How can a small helical protein grip a surface that mixes oily side chains with charged and polar ones? It has to cover the nonpolar patches without crowding them, while leaving polar groups a partner or access to water. Here that surface belongs to an Rrf2 family transcriptional regulator from Acetobacteraceae, and the binder is a 68-residue minibinder with two helices.

The target sequence: MKRIATMYLRHDRALTAVSIMLDVAFHAGRSGVVSGADIAKRGNMLRRGIEPVLQALSRAALLDSVRGPKGGYRLGRPPRTITLHDIVRTVTEKRDADEESPNELSGKVLDPFWQTIDDEVAAKMTQVTLENLLRLAEDAGMTRPNRAPISFSI

The starting binder: MNLTKEERKAVLEVILKHFQEFKAILEKLVEEAKKAGNGMAALEEIVSKVYVKFYQELIEETRKLLAQ

All the structures and binding outcomes that follow are computed, and none has been measured. Each round makes its substitutions in the current lead, the best binder so far.

Round 1 makes p.Leu29Ala in the first helix, and computed binding stays about level. Neither the starting binder nor this variant is placed reliably on the target, so there are no contacts to compare.

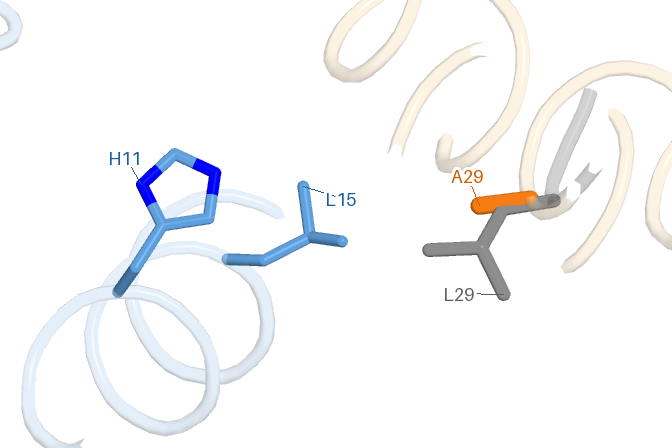
The p.Leu29Ala substitution, with the old side chain in gray, the new one in orange, and target His11 and Leu15 in blue. Only one of the repeated predictions is pictured each time, with dashes for its possible hydrogen bonds; a bond that most other predictions lack is treated as absent in the text.

Round 2 puts p.Gly39Leu in the loop between the helices, and the predicted effect is neutral. Adding a nonpolar side chain to this flexible position leaves the binder's placement uncertain.

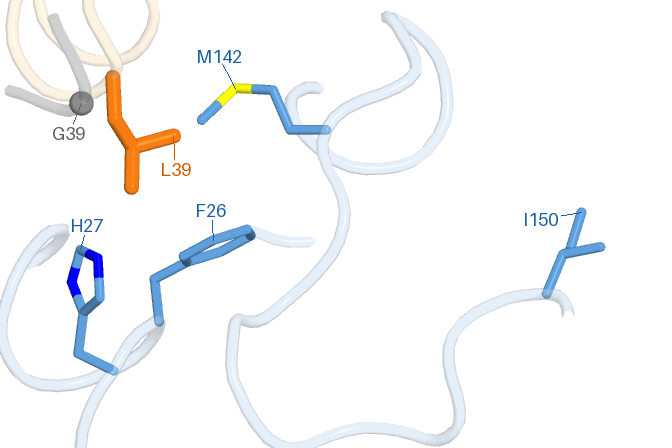
The p.Gly39Leu substitution with target Phe26, His27, Met142 and Ile150.

In round 3, p.His18Ile/p.Tyr55Leu is predicted to weaken binding. Each helix trades a polar ring for an aliphatic side chain, but no dependable complex shows which change matters.

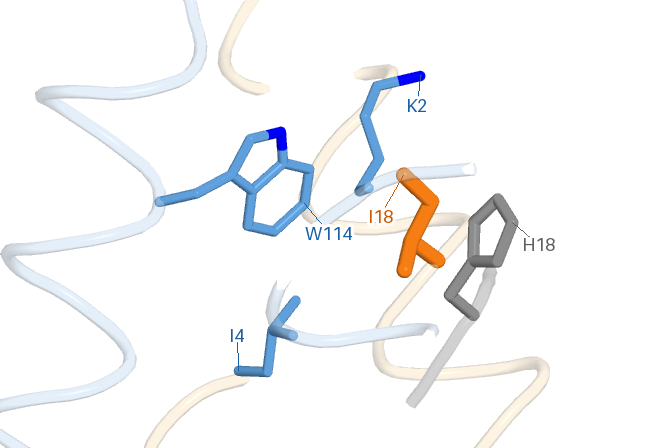
The p.His18Ile substitution with target Lys2, Ile4 and Trp114.

Round 4 tries p.Ala42Trp/p.Ile46Met in the second helix, and computed binding goes down. The pair adds bulk and side-chain flexibility, though with the docking unresolved the cause is unknown.

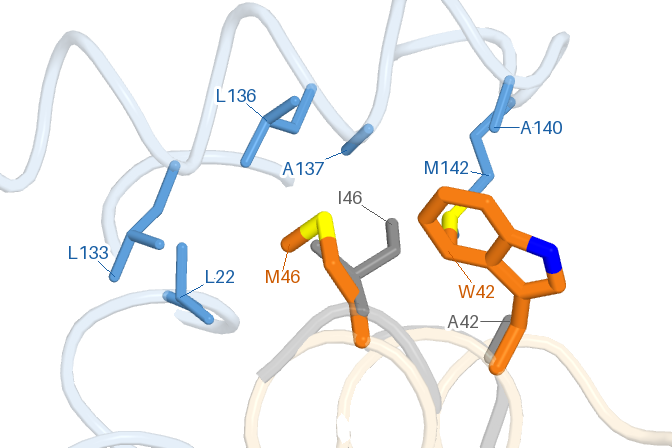
The p.Ala42Trp/p.Ile46Met pair with target Leu22, Leu133, Leu136 and Met142.

With p.Phe22Ala in round 5, predicted binding is essentially unchanged. The first helix loses a large ring, but this says little about the position while the binder lacks a defined interface.

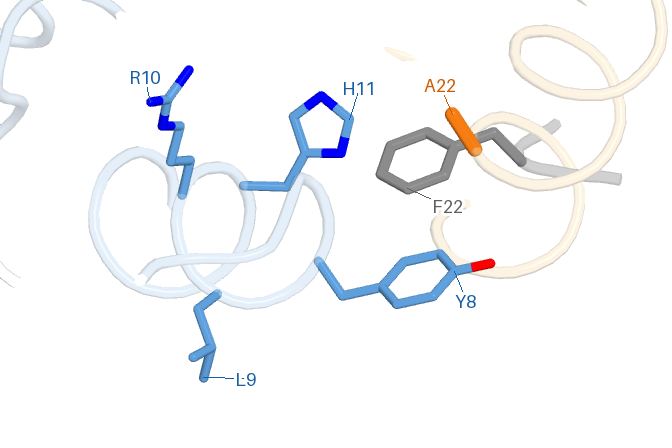
The p.Phe22Ala substitution with target Tyr8, Leu9, Arg10 and His11.

Round 6 combines p.His18Met/p.Glu44Tyr, one in each helix, and the predicted effect is negative. There are again no trustworthy contacts to explain it, and the starting binder remains the current lead.

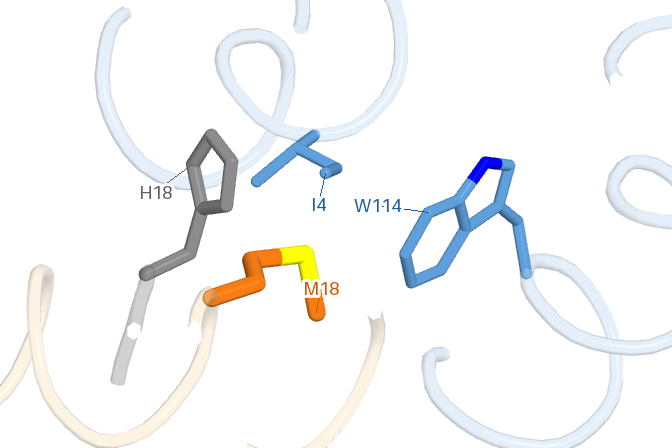
The p.His18Met substitution with target Ile4 and Trp114.

Round 7 makes p.Met1Ser at the binder's amino terminus, and computed binding goes up sharply. The binder now takes a defined position on the target, yet its small, polar Ser1 makes no lasting contact there, so contacts at this residue do not explain the gain. The variant becomes the current lead.

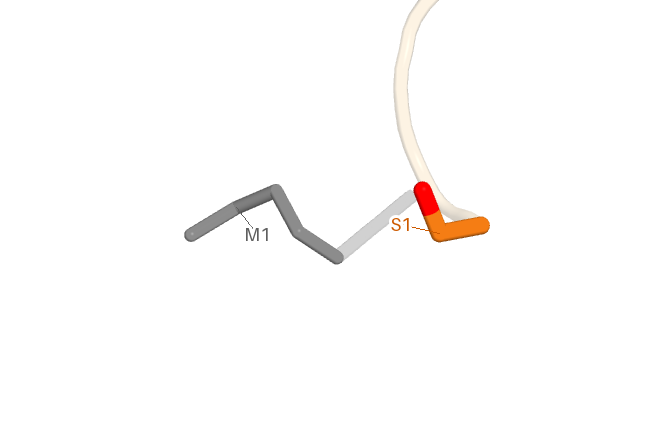
The p.Met1Ser substitution, with the old binder laid onto the new pose and no target residue near enough to draw.

In round 8, p.Tyr55Lys in the second helix is predicted to weaken binding greatly. Binder Tyr55 rests against target Val121, whereas the lysine variant has no reliable placement. A flexible, charged chain is probably a poor replacement for a broad ring on this nonpolar spot.

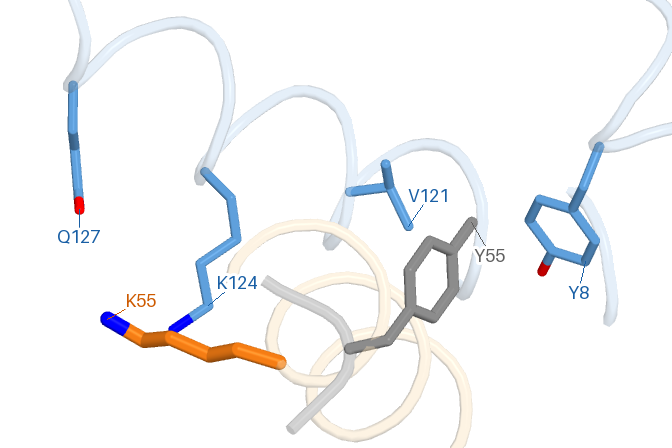
The p.Tyr55Lys variant laid onto the earlier design's pose, with target Tyr8, Val121, Lys124 and Gln127.

Round 9 changes the neighboring position with p.Phe54Ile, and the predicted effect is positive. The phenylalanine touches target Leu84, Lys124, Met125 and Val128, while isoleucine keeps only Lys124 and Met125. Elsewhere, however, binder Asn38 now meets target Asn44, binder Val50 reaches target Leu133, and binder Leu58 reaches target Glu120. The smaller side chain may let the whole helix settle more closely, and it is carried forward.

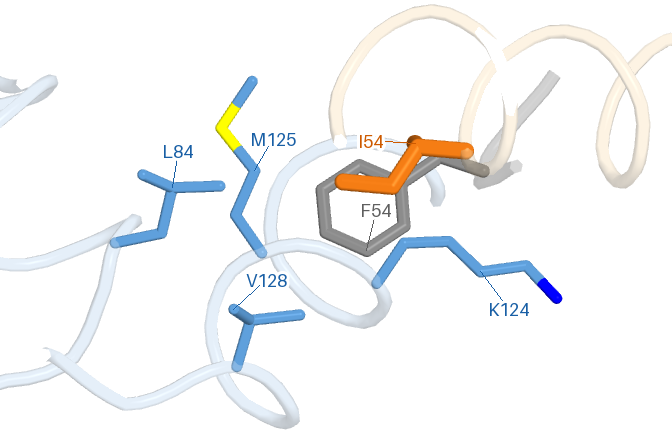
The p.Phe54Ile substitution with target Leu84, Lys124, Met125 and Val128.

Round 10 introduces p.Glu44Ser/p.Leu58Tyr in the second helix, and computed binding goes down steeply. In the current lead, Glu44 only grazes target Ser19, while Leu58 lies against target Glu120, Val121 and Lys124. The variant no longer docks convincingly. Tyrosine may be too large for the leucine's place, but the two substitutions are not tested separately.

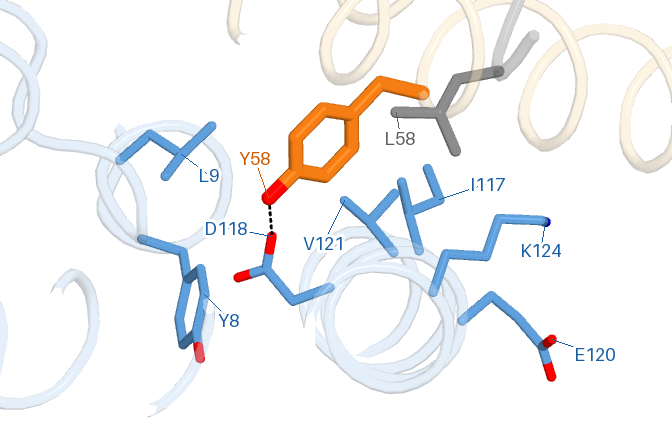
The p.Leu58Tyr substitution with target Tyr8, Ile117, Glu120, Val121 and Lys124.

For p.Val50Trp/p.Leu58Tyr in round 11, the predicted effect is strongly negative. Binder Val50, also on the second helix, fits against target Val128 and Leu133, and the defined complex is lost when both aromatics arrive. Sharing Tyr58 with the previous variant makes that residue a suspect, although the tryptophan could also crowd the interface.

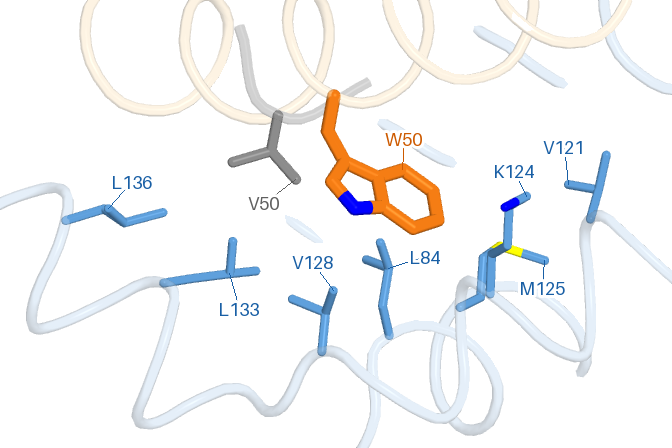
The p.Val50Trp substitution with target Leu84, Met125, Val128 and Leu133.

Round 12 tests p.Leu26Tyr/p.Gly39Trp, and computed binding holds about steady. On the first helix, position 26 swaps a faint contact with target Leu15 for one with His11. In the loop, Gly39 makes a backbone-to-backbone hydrogen bond with target Arg42, whereas Trp39 hydrogen-bonds to target Asp23 and leans on Phe26, His27, Arg42 and Met142. Binder Val47 gains target Leu15, but binder Asn38 loses target Arg42, Gly43 and Asn44. Gains and losses may cancel, and the current lead stays.

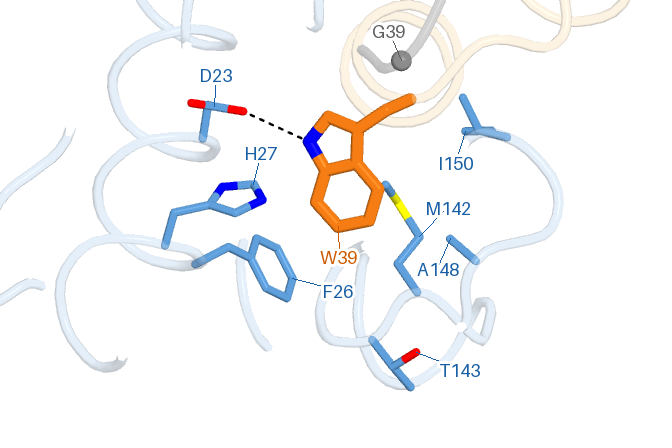
The p.Gly39Trp substitution with target Asp23, Phe26, His27 and Met142.

In round 13, p.Ile46Leu/p.Val47Leu in the second helix is predicted to weaken binding severely. Position 46 keeps target Leu136 and Ala137 and adds Met142, while position 47 keeps target Val18 and adds Leu15. Meanwhile binder Asn38 again parts from target Arg42, Gly43 and Asn44. Leucine branches farther from the backbone than isoleucine or valine, so the extra reach may shift how the helix sits.

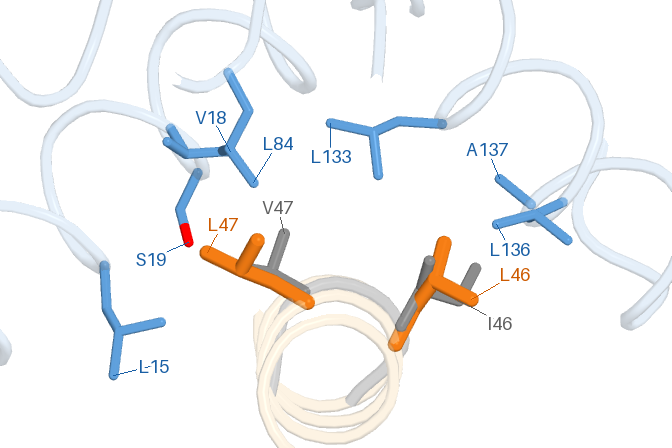
The p.Ile46Leu/p.Val47Leu pair with target Leu15, Val18, Leu136 and Ala137.

Round 14 makes p.Val47Phe alone, and computed binding goes down by a wide margin. The ring extends beyond target Val18 to Leu15, and the same contacts of binder Asn38 disappear. This suggests there is little room for more than valine. The Asn38 loss may not be the whole explanation, since round 12 shares it without a net penalty.

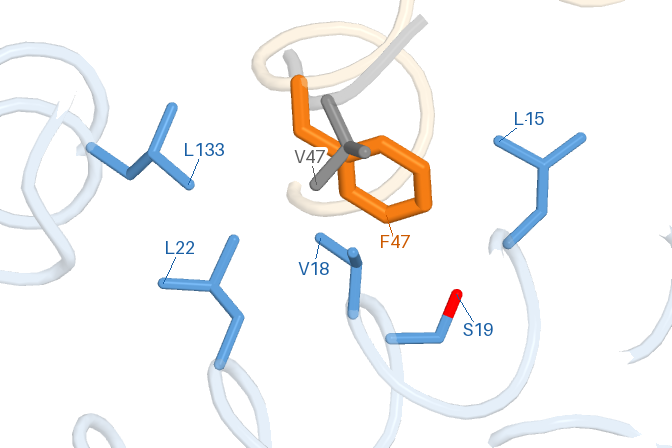
The p.Val47Phe substitution with target Leu15, Val18, Ser19 and Leu22.

Round 15 brings p.Ile46Tyr, with a large negative predicted effect. Isoleucine nestles against target Leu136 and Ala137, but the tyrosine variant cannot be placed with confidence. A long ring tipped with a hydroxyl probably suits this nonpolar patch poorly.

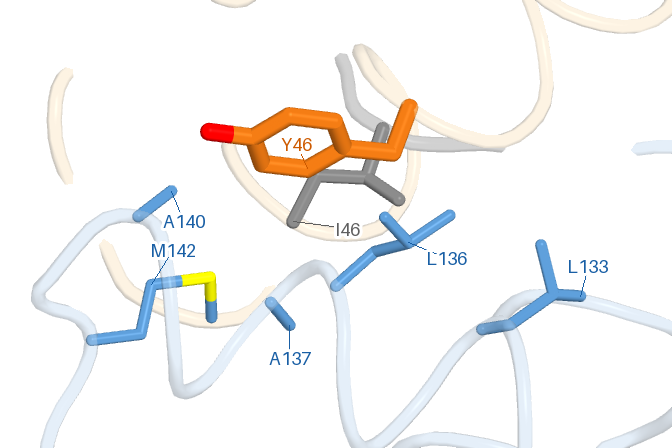
The p.Ile46Tyr substitution with target Leu133, Leu136, Ala137 and Met142.

In round 16, p.Phe19Tyr/p.Tyr51Phe is predicted to strengthen binding. On the first helix, Tyr19 keeps the contact with target Ile117 and adds a hydrogen bond to target Glu120. On the second, Phe51 meets the same target Leu15, Leu84 and Met125 as before, now without a hydroxyl among those oily neighbors. Binder Leu26 and Tyr55 also come to rest against target His11, with Tyr55 hydrogen-bonding to it. Both substitutions plausibly match polarity to surroundings, but neither can be credited alone. The pair joins the current lead.

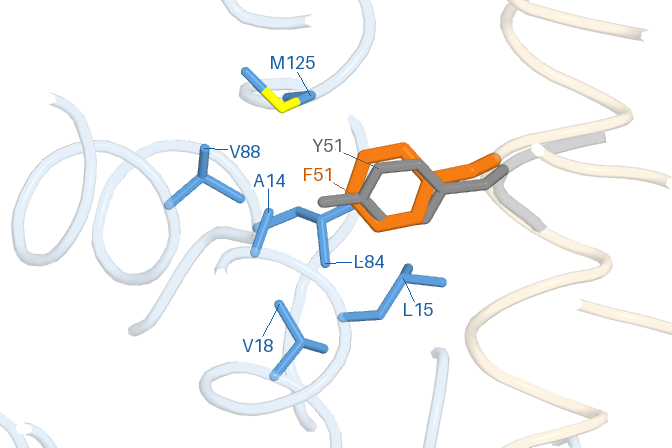
The p.Tyr51Phe substitution with target Leu15, Val18, Leu84 and Met125.

Round 17 places p.Leu29Asn in the first helix, and predicted binding hardly moves. Asparagine touches target Leu15 as leucine does. Binder Met40 gains a contact with target Arg42, binder Glu61 approaches the like-charged target Glu120, and binder Tyr19 loses its hydrogen bond to that glutamate. Position 29 seems to tolerate a polar residue, and that bond may not be essential. The substitution is not kept.

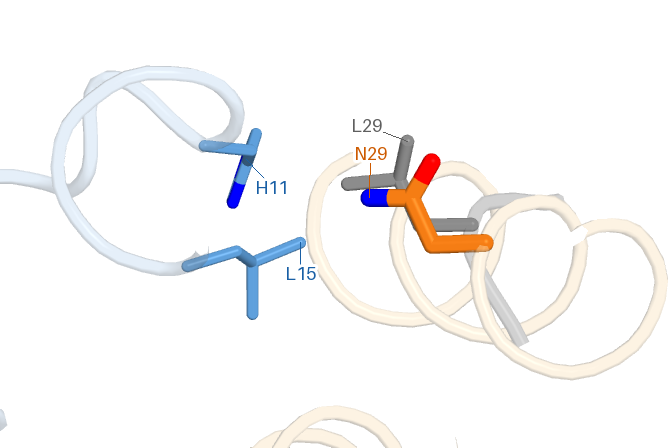
The p.Leu29Asn substitution with target His11 and Leu15.

Round 18 makes p.Phe22Val in the same helix, and the predicted effect is neutral. The phenylalanine spans target Tyr8, His11 and Trp114, while valine reaches only His11. Binder Leu26 loses target His11, but binder Met40 and Phe51 pick up target Arg42 and Val18, respectively, which may compensate. The current lead is unchanged.

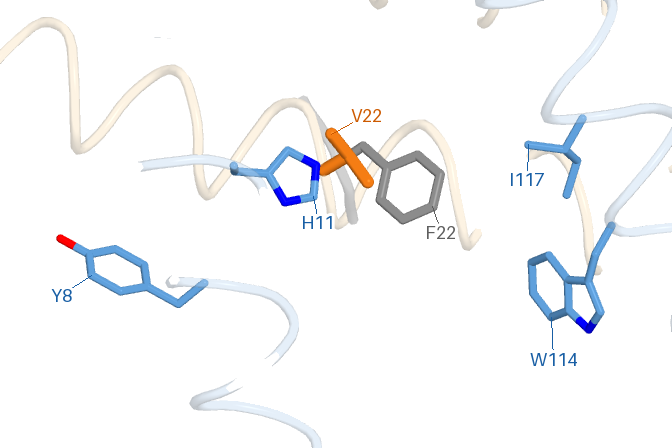
The p.Phe22Val substitution with target Tyr8, His11, Trp114 and Ile117.

The best design overall comes from round 16 and carries p.Met1Ser/p.Phe19Tyr/p.Tyr51Phe/p.Phe54Ile. Its predicted binding is far stronger than that of the starting binder.

Its sequence: SNLTKEERKAVLEVILKHYQEFKAILEKLVEEAKKAGNGMAALEEIVSKVFVKIYQELIEETRKLLAQ

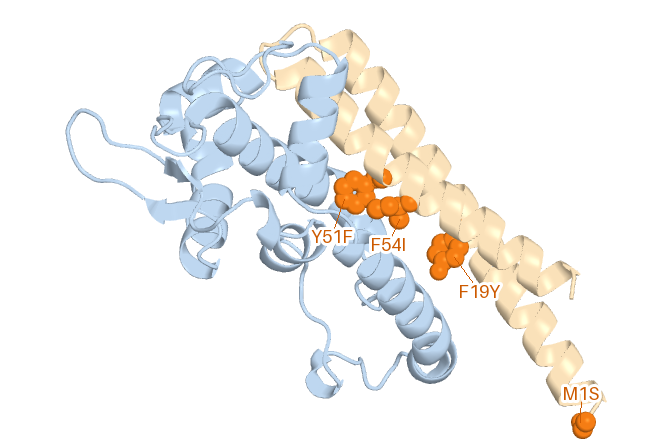
The whole final complex, with the target in pale blue, the binder in pale orange, and side chains that differ from the start as orange spheres.

Against this target, the predictions favor a closely fitted nonpolar face on the binder's second helix. Compact, branched side chains suit much of it: Ile46 against target Leu136 and Ala137, Val47 against target Val18, Val50 against target Val128 and Leu133, Ile54 against target Lys124 and Met125, and Leu58 against target Val121. Rings fit at binder Phe51, among nonpolar neighbors, and at Tyr55, which covers target Val121 and hydrogen-bonds to target His11.

Polar contacts border this face in the modelled complex. Binder Tyr19 offers a hydroxyl to target Glu120, the backbones of binder Gly39 and Met40 pair with that of target Arg42, and binder Glu57 and Glu61, never varied here, form salt bridges with target Lys124. Binder positions 22 and 29 appear forgiving, and serine is favored over methionine at position 1 for reasons the contacts leave open.

The predictions disfavor aromatic rings at binder positions 46 and 47, leucines at both together, and lysine at 55. They also argue against large rings at 50 and 58, although that evidence comes only from paired substitutions. Overall, they favor side chains sized to let the whole binder settle over those that simply touch more of the target.